# Fitting a nanobody to a Thalassospira prophage protein

How does a binder grip a surface where acidic side chains lie beside aromatic ones? Charged groups need polar partners to replace the water they lose, while rings favor close nonpolar contact. That is the problem posed by this site of helices and loops on a Mu-like prophage FluMu N-terminal domain-containing protein from Thalassospira.

Target sequence: MATKKQSIVPTITLEGRDKKGERFVYLAGKSVEVLASEAKDLIDKKQAVAASDLEVSAQPSAPVVEPDPDIATVDQIFAVMENVAEEDFTADGRPKVEALEKLTGLEVTAKRRDAAWEKFVAAENAAGK

The starting binder is a nanobody: QVQLQESGGGLVQAGGSLRLSCAASGRSFHLYNMGWFRQAPGKEREFVAAVGGFGGSTYYADSVKGRFTISRDNAKNTVFLQMNSLKPEDTAVYYCAGYVGTYVSTDPDDYAYWGKGTQVTVSS

Co-folded model of the target and the binder:
Amino acid sequence: MATKKQSIVPTITLEGRDKKGERFVYLAGKSVEVLASEAKDLIDKKQAVAASDLEVSAQPSAPVVEPDPDIATVDQIFAVMENVAEEDFTADGRPKVEALEKLTGLEVTAKRRDAAWEKFVAAENAAGK
Amino acid sequence: QVQLQESGGGLVQAGGSLRLSCAASGRSFHLYNMGWFRQAPGKEREFVAAVGGFGGSTYYADSVKGRFTISRDNAKNTVFLQMNSLKPEDTAVYYCAGYVGTYVSTDPDDYAYWGKGTQVTVSS
């Protein structure tokens, strides 16, 4: 069986001497390659995590999604709603995303199209009262 | 937003026919669900018929099914009510109404825009 190496990320700074008496230092948070048997021992002792697992197990709360200026906001979609042509509605009576993309010049998500449509419907009917 | 004007009312003998028209002015008529309502003296306004803005789904009160037909022409911004086999009980002021929404409603409180009405009188 070929000896395998594995990438790990230490959870603490690890120091010691190897079998030849040479000093080593593995810095906390810095990936290093070690023998697979040594990696297993360190992981079992909770002194490291596998580098392949770090993306999964060490990930904090879901990342904050930053605004993308190339994606239309609900308000930008709302502003163009009355300009949607009759042929640019879906079978269920909502404006087609691609028509709104043409009108805004931006990417339009279905969620934001639906939110803007509900806002437009409410505003249009309120104007009649 | 739309403005609505009914026409085609009048006096007709029982068993006769009339066709009501509702002209809409304004923008985006194709978005509007359109309906006909009627109100006889001393009675509450009641639903007659409706047609959806998209797909053209139609709905009728039980009292007019088989006798009345609603239709629309989006190119002319017009809604029609063909009334056949008229009865004295059909005597009322008929109102055209509209609102924007995904689903067609029979509740007059859901309709945002109203015409002034046209009188239909069916004599025996």

Numbering runs sequentially along each chain, not by an antibody scheme. All structures and outcomes here are computed predictions, untested by experiment. Each variant is built on and compared with the working design, the best so far.

## Around the three binding loops

Does G52R, in CDR2, undermine what the starting design does well? No, it is predicted to keep pace. Gly52 has no steady contact, while arginine hydrogen bonds to the backbone of the target's Ala91. The bond may only repay the cost of immobilizing a long side chain, and glycine stays.

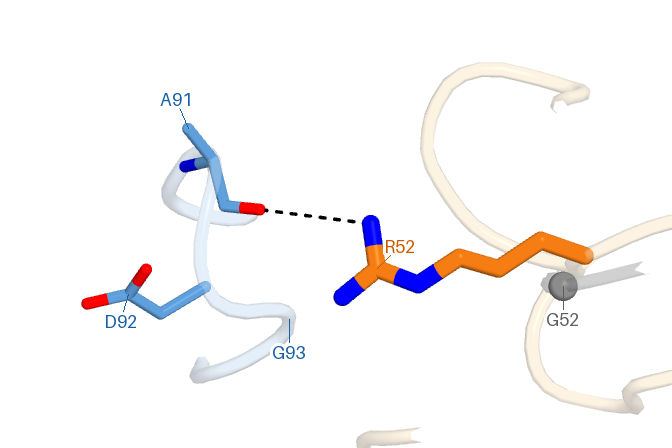
G52R near target Ala91, Asp92 and Gly93, with the old side chain gray, the new one orange and target residues blue. Only one of the repeated predictions is pictured each time, with dashes for its possible hydrogen bonds; the description keeps to bonds found in a majority of the models.

What is the predicted effect of Y32H, in CDR1? Negative. Tyr32 packs against the target's Glu124 and hydrogen bonds to it, whereas the histidine variant cannot be placed reliably on the target. The shorter ring may not reach the carboxylate, so tyrosine remains.

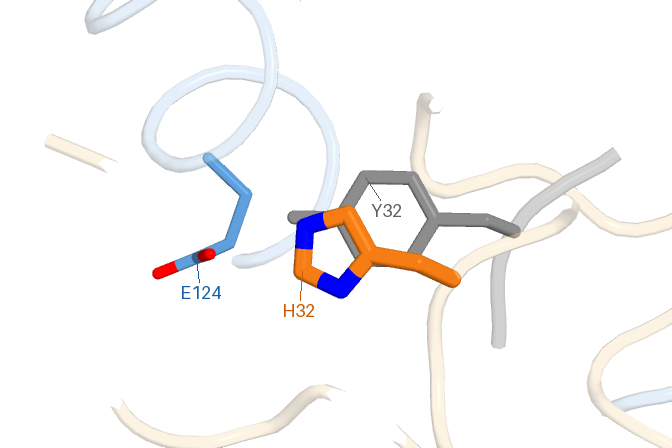
Y32H beside target Glu124.

Is the CDR3 pair Y99F and V104P an improvement? Yes, a predicted improvement, and both join the working design. Either ring at 99 only grazes the target's Asn125, and neither residue at 104 makes steady contact. The contacts do not explain the gain, and neither substitution can be credited alone.

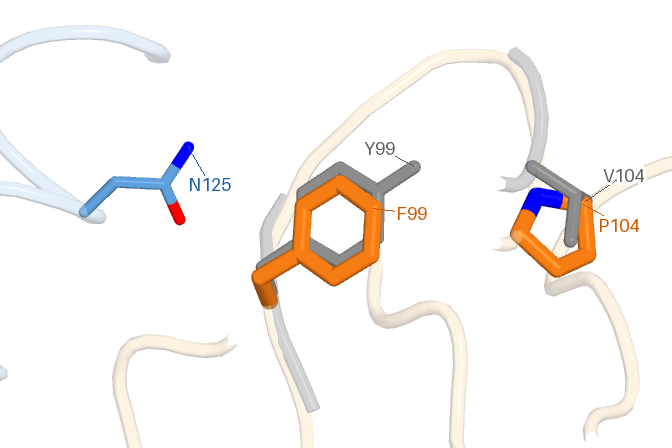
Y99F and V104P, with target Asn125.

Is binding enhanced by T102N, also in CDR3? No, it is essentially unaltered in the model. Asparagine offers more hydrogen-bonding options than threonine, but here both merely brush the target's Asp92. The working design is unchanged.

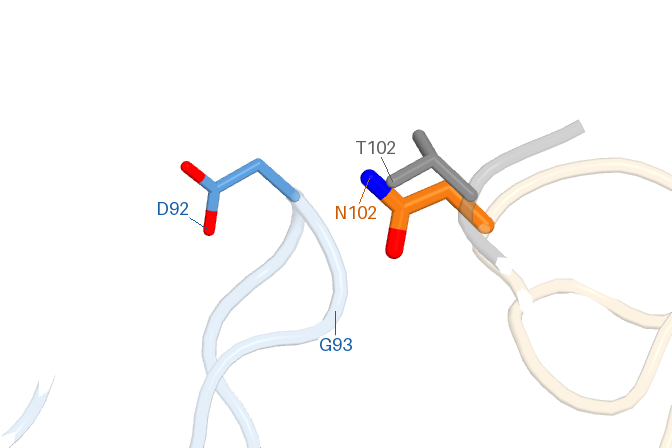
T102N near target Asp92 and Gly93.

Is the variant with H30R in CDR1 and F99Y in CDR3 predicted to bind more strongly? No, it appears to bind more weakly and is set aside. His30 rests against the target's Glu86 and Phe89. Arginine stays on Glu86 and bonds to its backbone but leaves Phe89, and the binder's framework Asn74 loses its hydrogen bond to Glu86. Position 99 still skims Asn125, yet either substitution could be responsible.

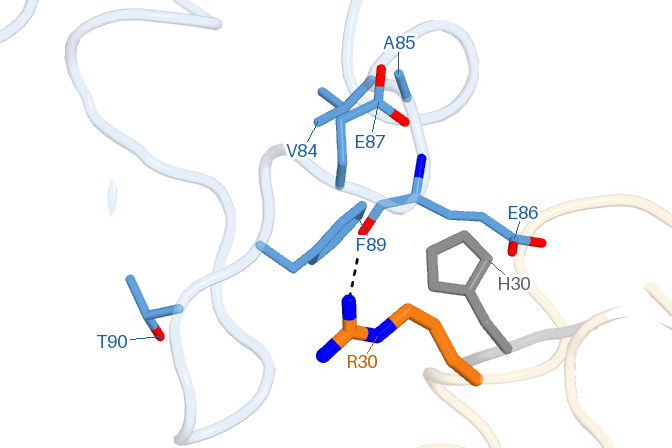
H30R beside the target loop containing Val84, Glu86 and Phe89.

Does R27K, in CDR1, undermine the working design? No, predicted binding holds level. Arg27 forms a salt bridge with the target's Glu82 in the starting design but by now hardly reaches it. Lysine keeps the charge without any steady contact, so there seems little to lose. Arginine stays.

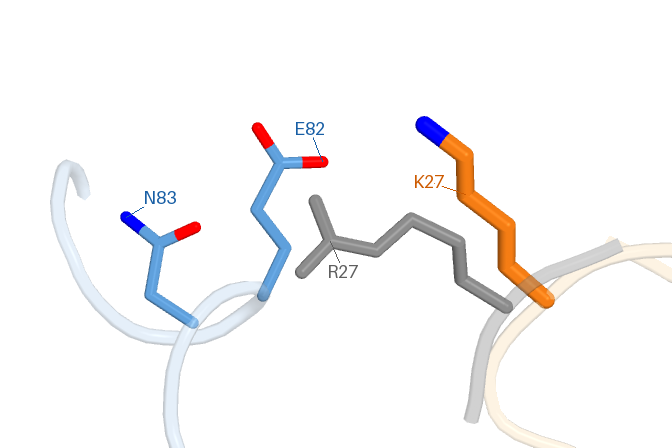
R27K near target Glu82 and Asn83.

## The target's loop around Gly93

What effect does F54H in CDR2, together with T102N, have on predicted binding? A strongly positive one, and both are carried forward. His54 lies against the target's Phe89 and Gly93, as phenylalanine did. Where threonine only brushed Asp92, Asn102 now packs against Gly93 and hydrogen bonds to both Trp117 and the Asp92 backbone. The binder's Ser28 and His30 also gain bonds to the backbones of Glu82 and Val84, while Leu31 trades Trp117 for Glu82 and His30 leaves Phe89.

Since T102N alone made no difference, the smaller, more polar ring at 54 may let the binder settle where the amide finds partners. F54H is not tried alone, so its share is unknown.

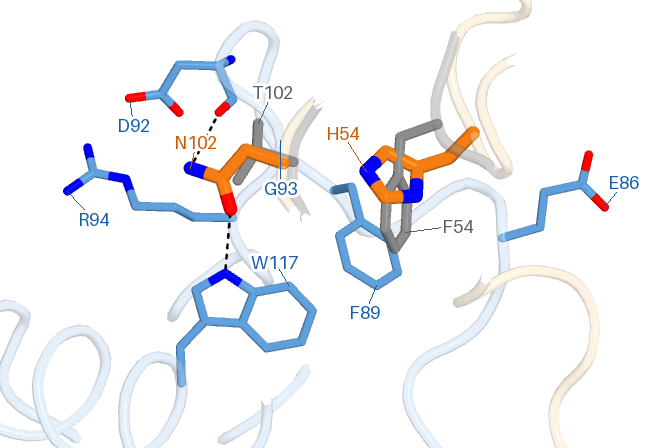
F54H and T102N, with the old binder laid onto the new pose, near target Phe89, Asp92, Gly93 and Trp117.

## CDR1 and the far end of CDR3

Is H30R with Y111F, in CDR3, an improvement? No, it is a large predicted step backward, and neither is kept. His30 bonds to the target's Val84 backbone and packs against Glu86. Arginine bonds to the backbones of Glu82, Asn83 and Val84 but leaves Glu86. The binder's Leu31 comes off Glu82, and Ser28 switches from that residue's backbone to its side chain. Phe111 loses tyrosine's faint contact with the target's Lys129. The blame cannot be divided, but extra hydrogen bonds evidently do not guarantee a better design.

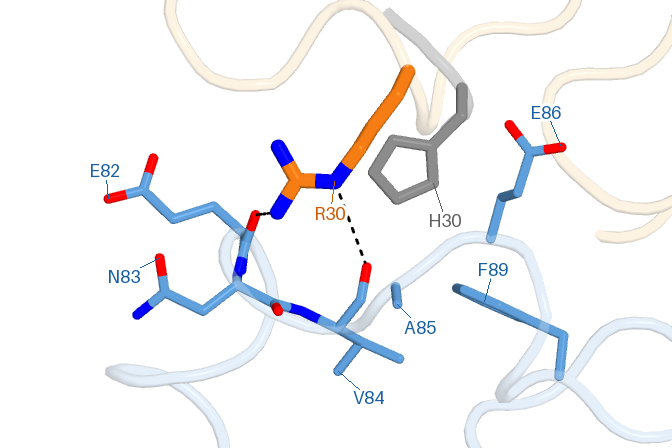
H30R beside target Glu82, Asn83, Val84 and Glu86.

Is binding enhanced by Y32K with Y111H? No, it is sharply diminished in the model, and both are dropped. Lys32 replaces tyrosine's hydrogen bond to the target's Glu124 with a salt bridge, while His111 loses the slight contact with Lys129. The binder's Gln1, Ser28 and Tyr113 each lose a hydrogen bond. A flexible lysine may position the binder less well than a rigid ring, though Y111H could also contribute.

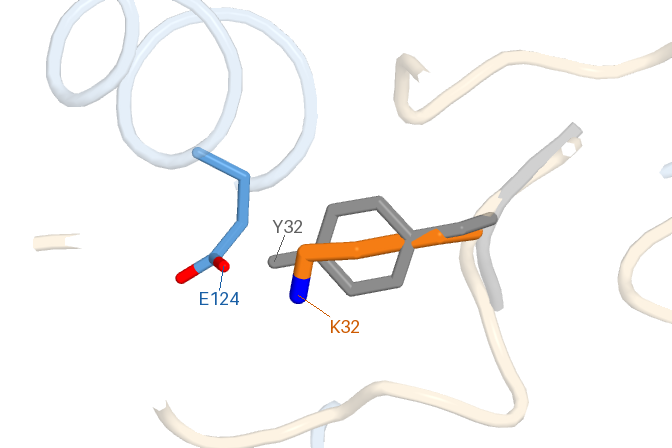
Y32K beside target Glu124.

Is Y113K, at the end of CDR3, predicted to bind more strongly? No, it appears to bind far more weakly, so tyrosine stays. Tyr113 lies against the target's Gly128 and hydrogen bonds to the backbones of Glu124 and Gly128. Lysine keeps only the Glu124 bond, and the binder's Gln1 and Ser28 lose bonds too. Glycine leaves the helix backbone exposed, a surface that a flat ring probably covers better than a thin charged chain.

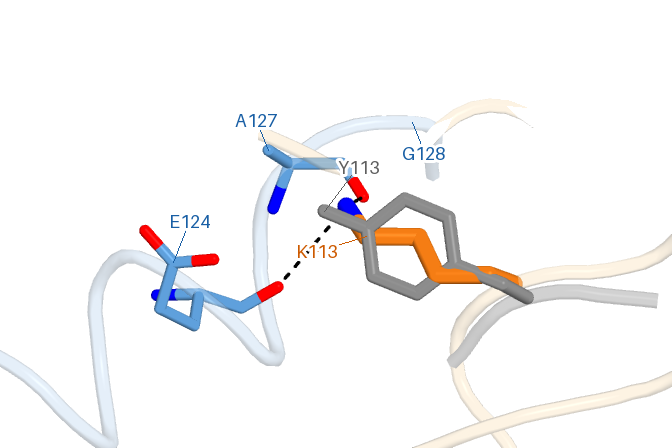
Y113K against target Glu124, Ala127 and Gly128.

Does S28P, in CDR1, undermine the working design? No, it is predicted to build on it, and proline is adopted. Serine's bond to the target's Glu82 backbone gives way to a glancing contact. However, the binder's Arg27 gains a salt bridge with Glu124 and Tyr113 packs against Ala127, while Gln1 lets go of both target residues. Proline restricts the backbone and may hold CDR1 in a shape that suits its neighbor.

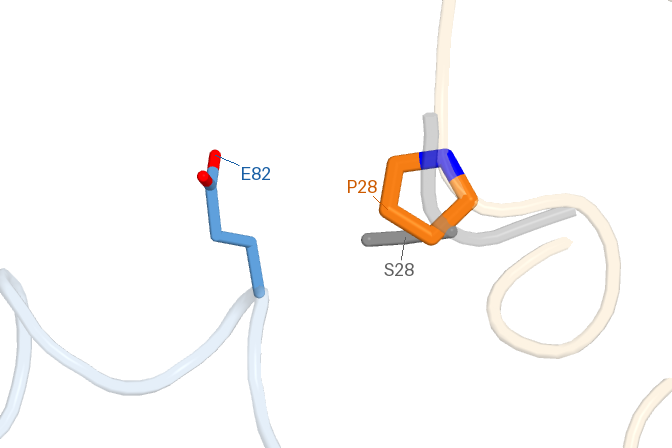
S28P beside target Glu82.

## CDR2 and the body of CDR3

What is the predicted effect of G53S in CDR2 with N102R? Negative, so neither is retained. Ser53 loses glycine's light touch on the target's Glu86. Arg102 keeps the Asp92 backbone bond and packs against that residue, but gives up Gly93 and Trp117. The binder's Tyr103 also leaves Asp92. Arginine may be too long to bridge loop and helix as asparagine does, although serine's part is not isolated.

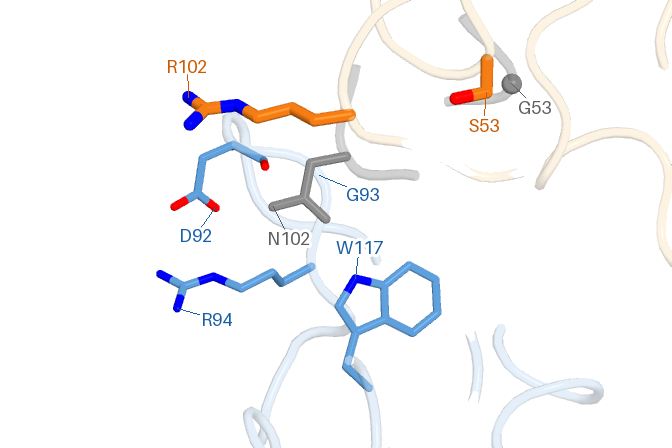
N102R and G53S, with target Asp92, Gly93 and Trp117.

Is G53D with H54N an improvement? No, it is predicted to be far worse and is discarded. Gly53 sits close to the target's Glu86, and His54 covers Phe89 and Gly93, but the variant has no dependable modelled arrangement. Repulsion between aspartate and glutamate, or loss of the ring, could be the cause.

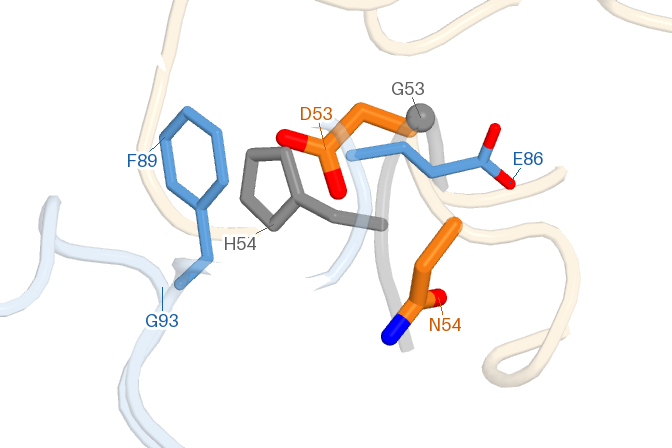
H54N and G53D, with the variant laid onto the earlier design's pose, near target Glu86, Phe89 and Gly93.

Is binding enhanced by F99Y with N102P? No, the prediction is diminished, and both are left behind. Position 99 again only grazes the target's Asn125. Proline cannot donate hydrogen bonds, and it exchanges asparagine's hold on Asp92, Gly93 and Trp117 for a faint touch on Asp92. That loss plausibly matters, though the return of Tyr99 may too.

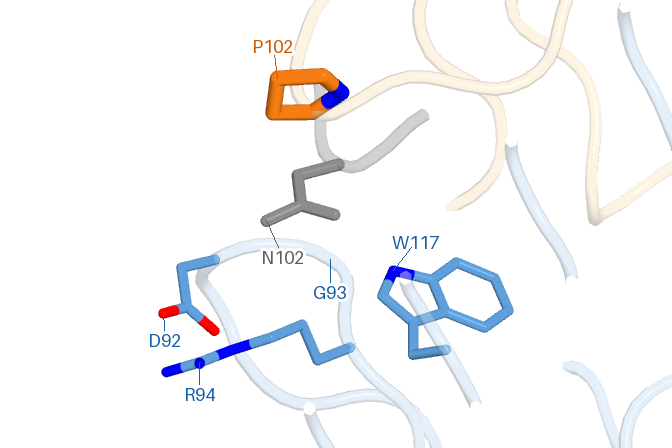
N102P near target Asp92, Gly93 and Trp117.

Is the CDR3 pair T106S and D109N predicted to bind more strongly? No, it appears comparable and is not adopted. Neither old residue has a steady contact in the working design. Ser106 adds none, and Asn109 just reaches the target's Lys129, consistent with both positions being peripheral.

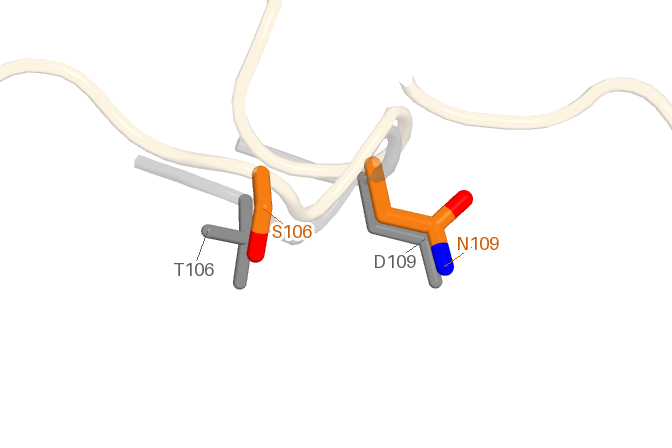
D109N and T106S, with no target residue close enough to be drawn.

## The whole interface

The best design carries S28P, F54H, Y99F, T102N and V104P. It is predicted to bind far better than the start, with a confidently modelled interface.

Final sequence: QVQLQESGGGLVQAGGSLRLSCAASGRPFHLYNMGWFRQAPGKEREFVAAVGGHGGSTYYADSVKGRFTISRDNAKNTVFLQMNSLKPEDTAVYYCAGFVGNYPSTDPDDYAYWGKGTQVTVSS

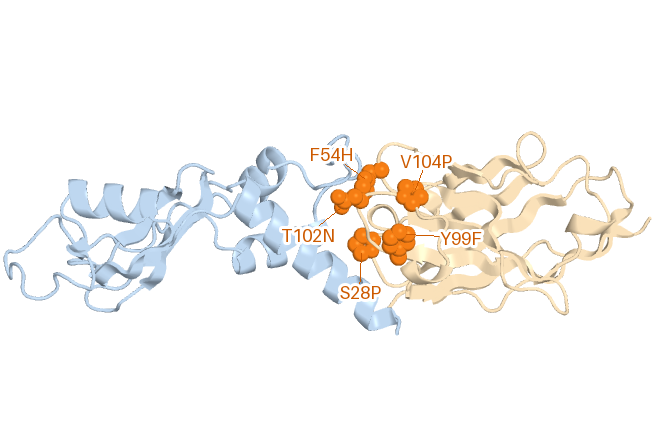
The final complex, with the target pale blue, the binder pale orange and side chains that differ from the start as orange spheres.

What does this target want from a binder? The predictions favor tyrosines at 32 and 113, bonding to the target's Glu124 and covering the helix end at Gly128. They favor histidine at 54 over Phe89 and Gly93, paired with a short amide at 102 that links Asp92 to Trp117. In CDR1, they favor His30 against Val84 and Glu86, and Pro28 beside an Arg27 that reaches Glu82 and Glu124. The binder's Leu31 and Val100, never varied, supply nonpolar packing against the target's aromatic rings, while Phe99 and Pro104 are favored as a pair despite little contact.

The predictions argue against shortening Tyr32 or replacing Tyr113 with lysine. Variants with arginine at 30 or 102, lysine at 32, or a replacement for Gly53 also fare worse, though each carries a second substitution. Acidic as this site is, the models favor close-fitting rings and short polar groups over added positive charge.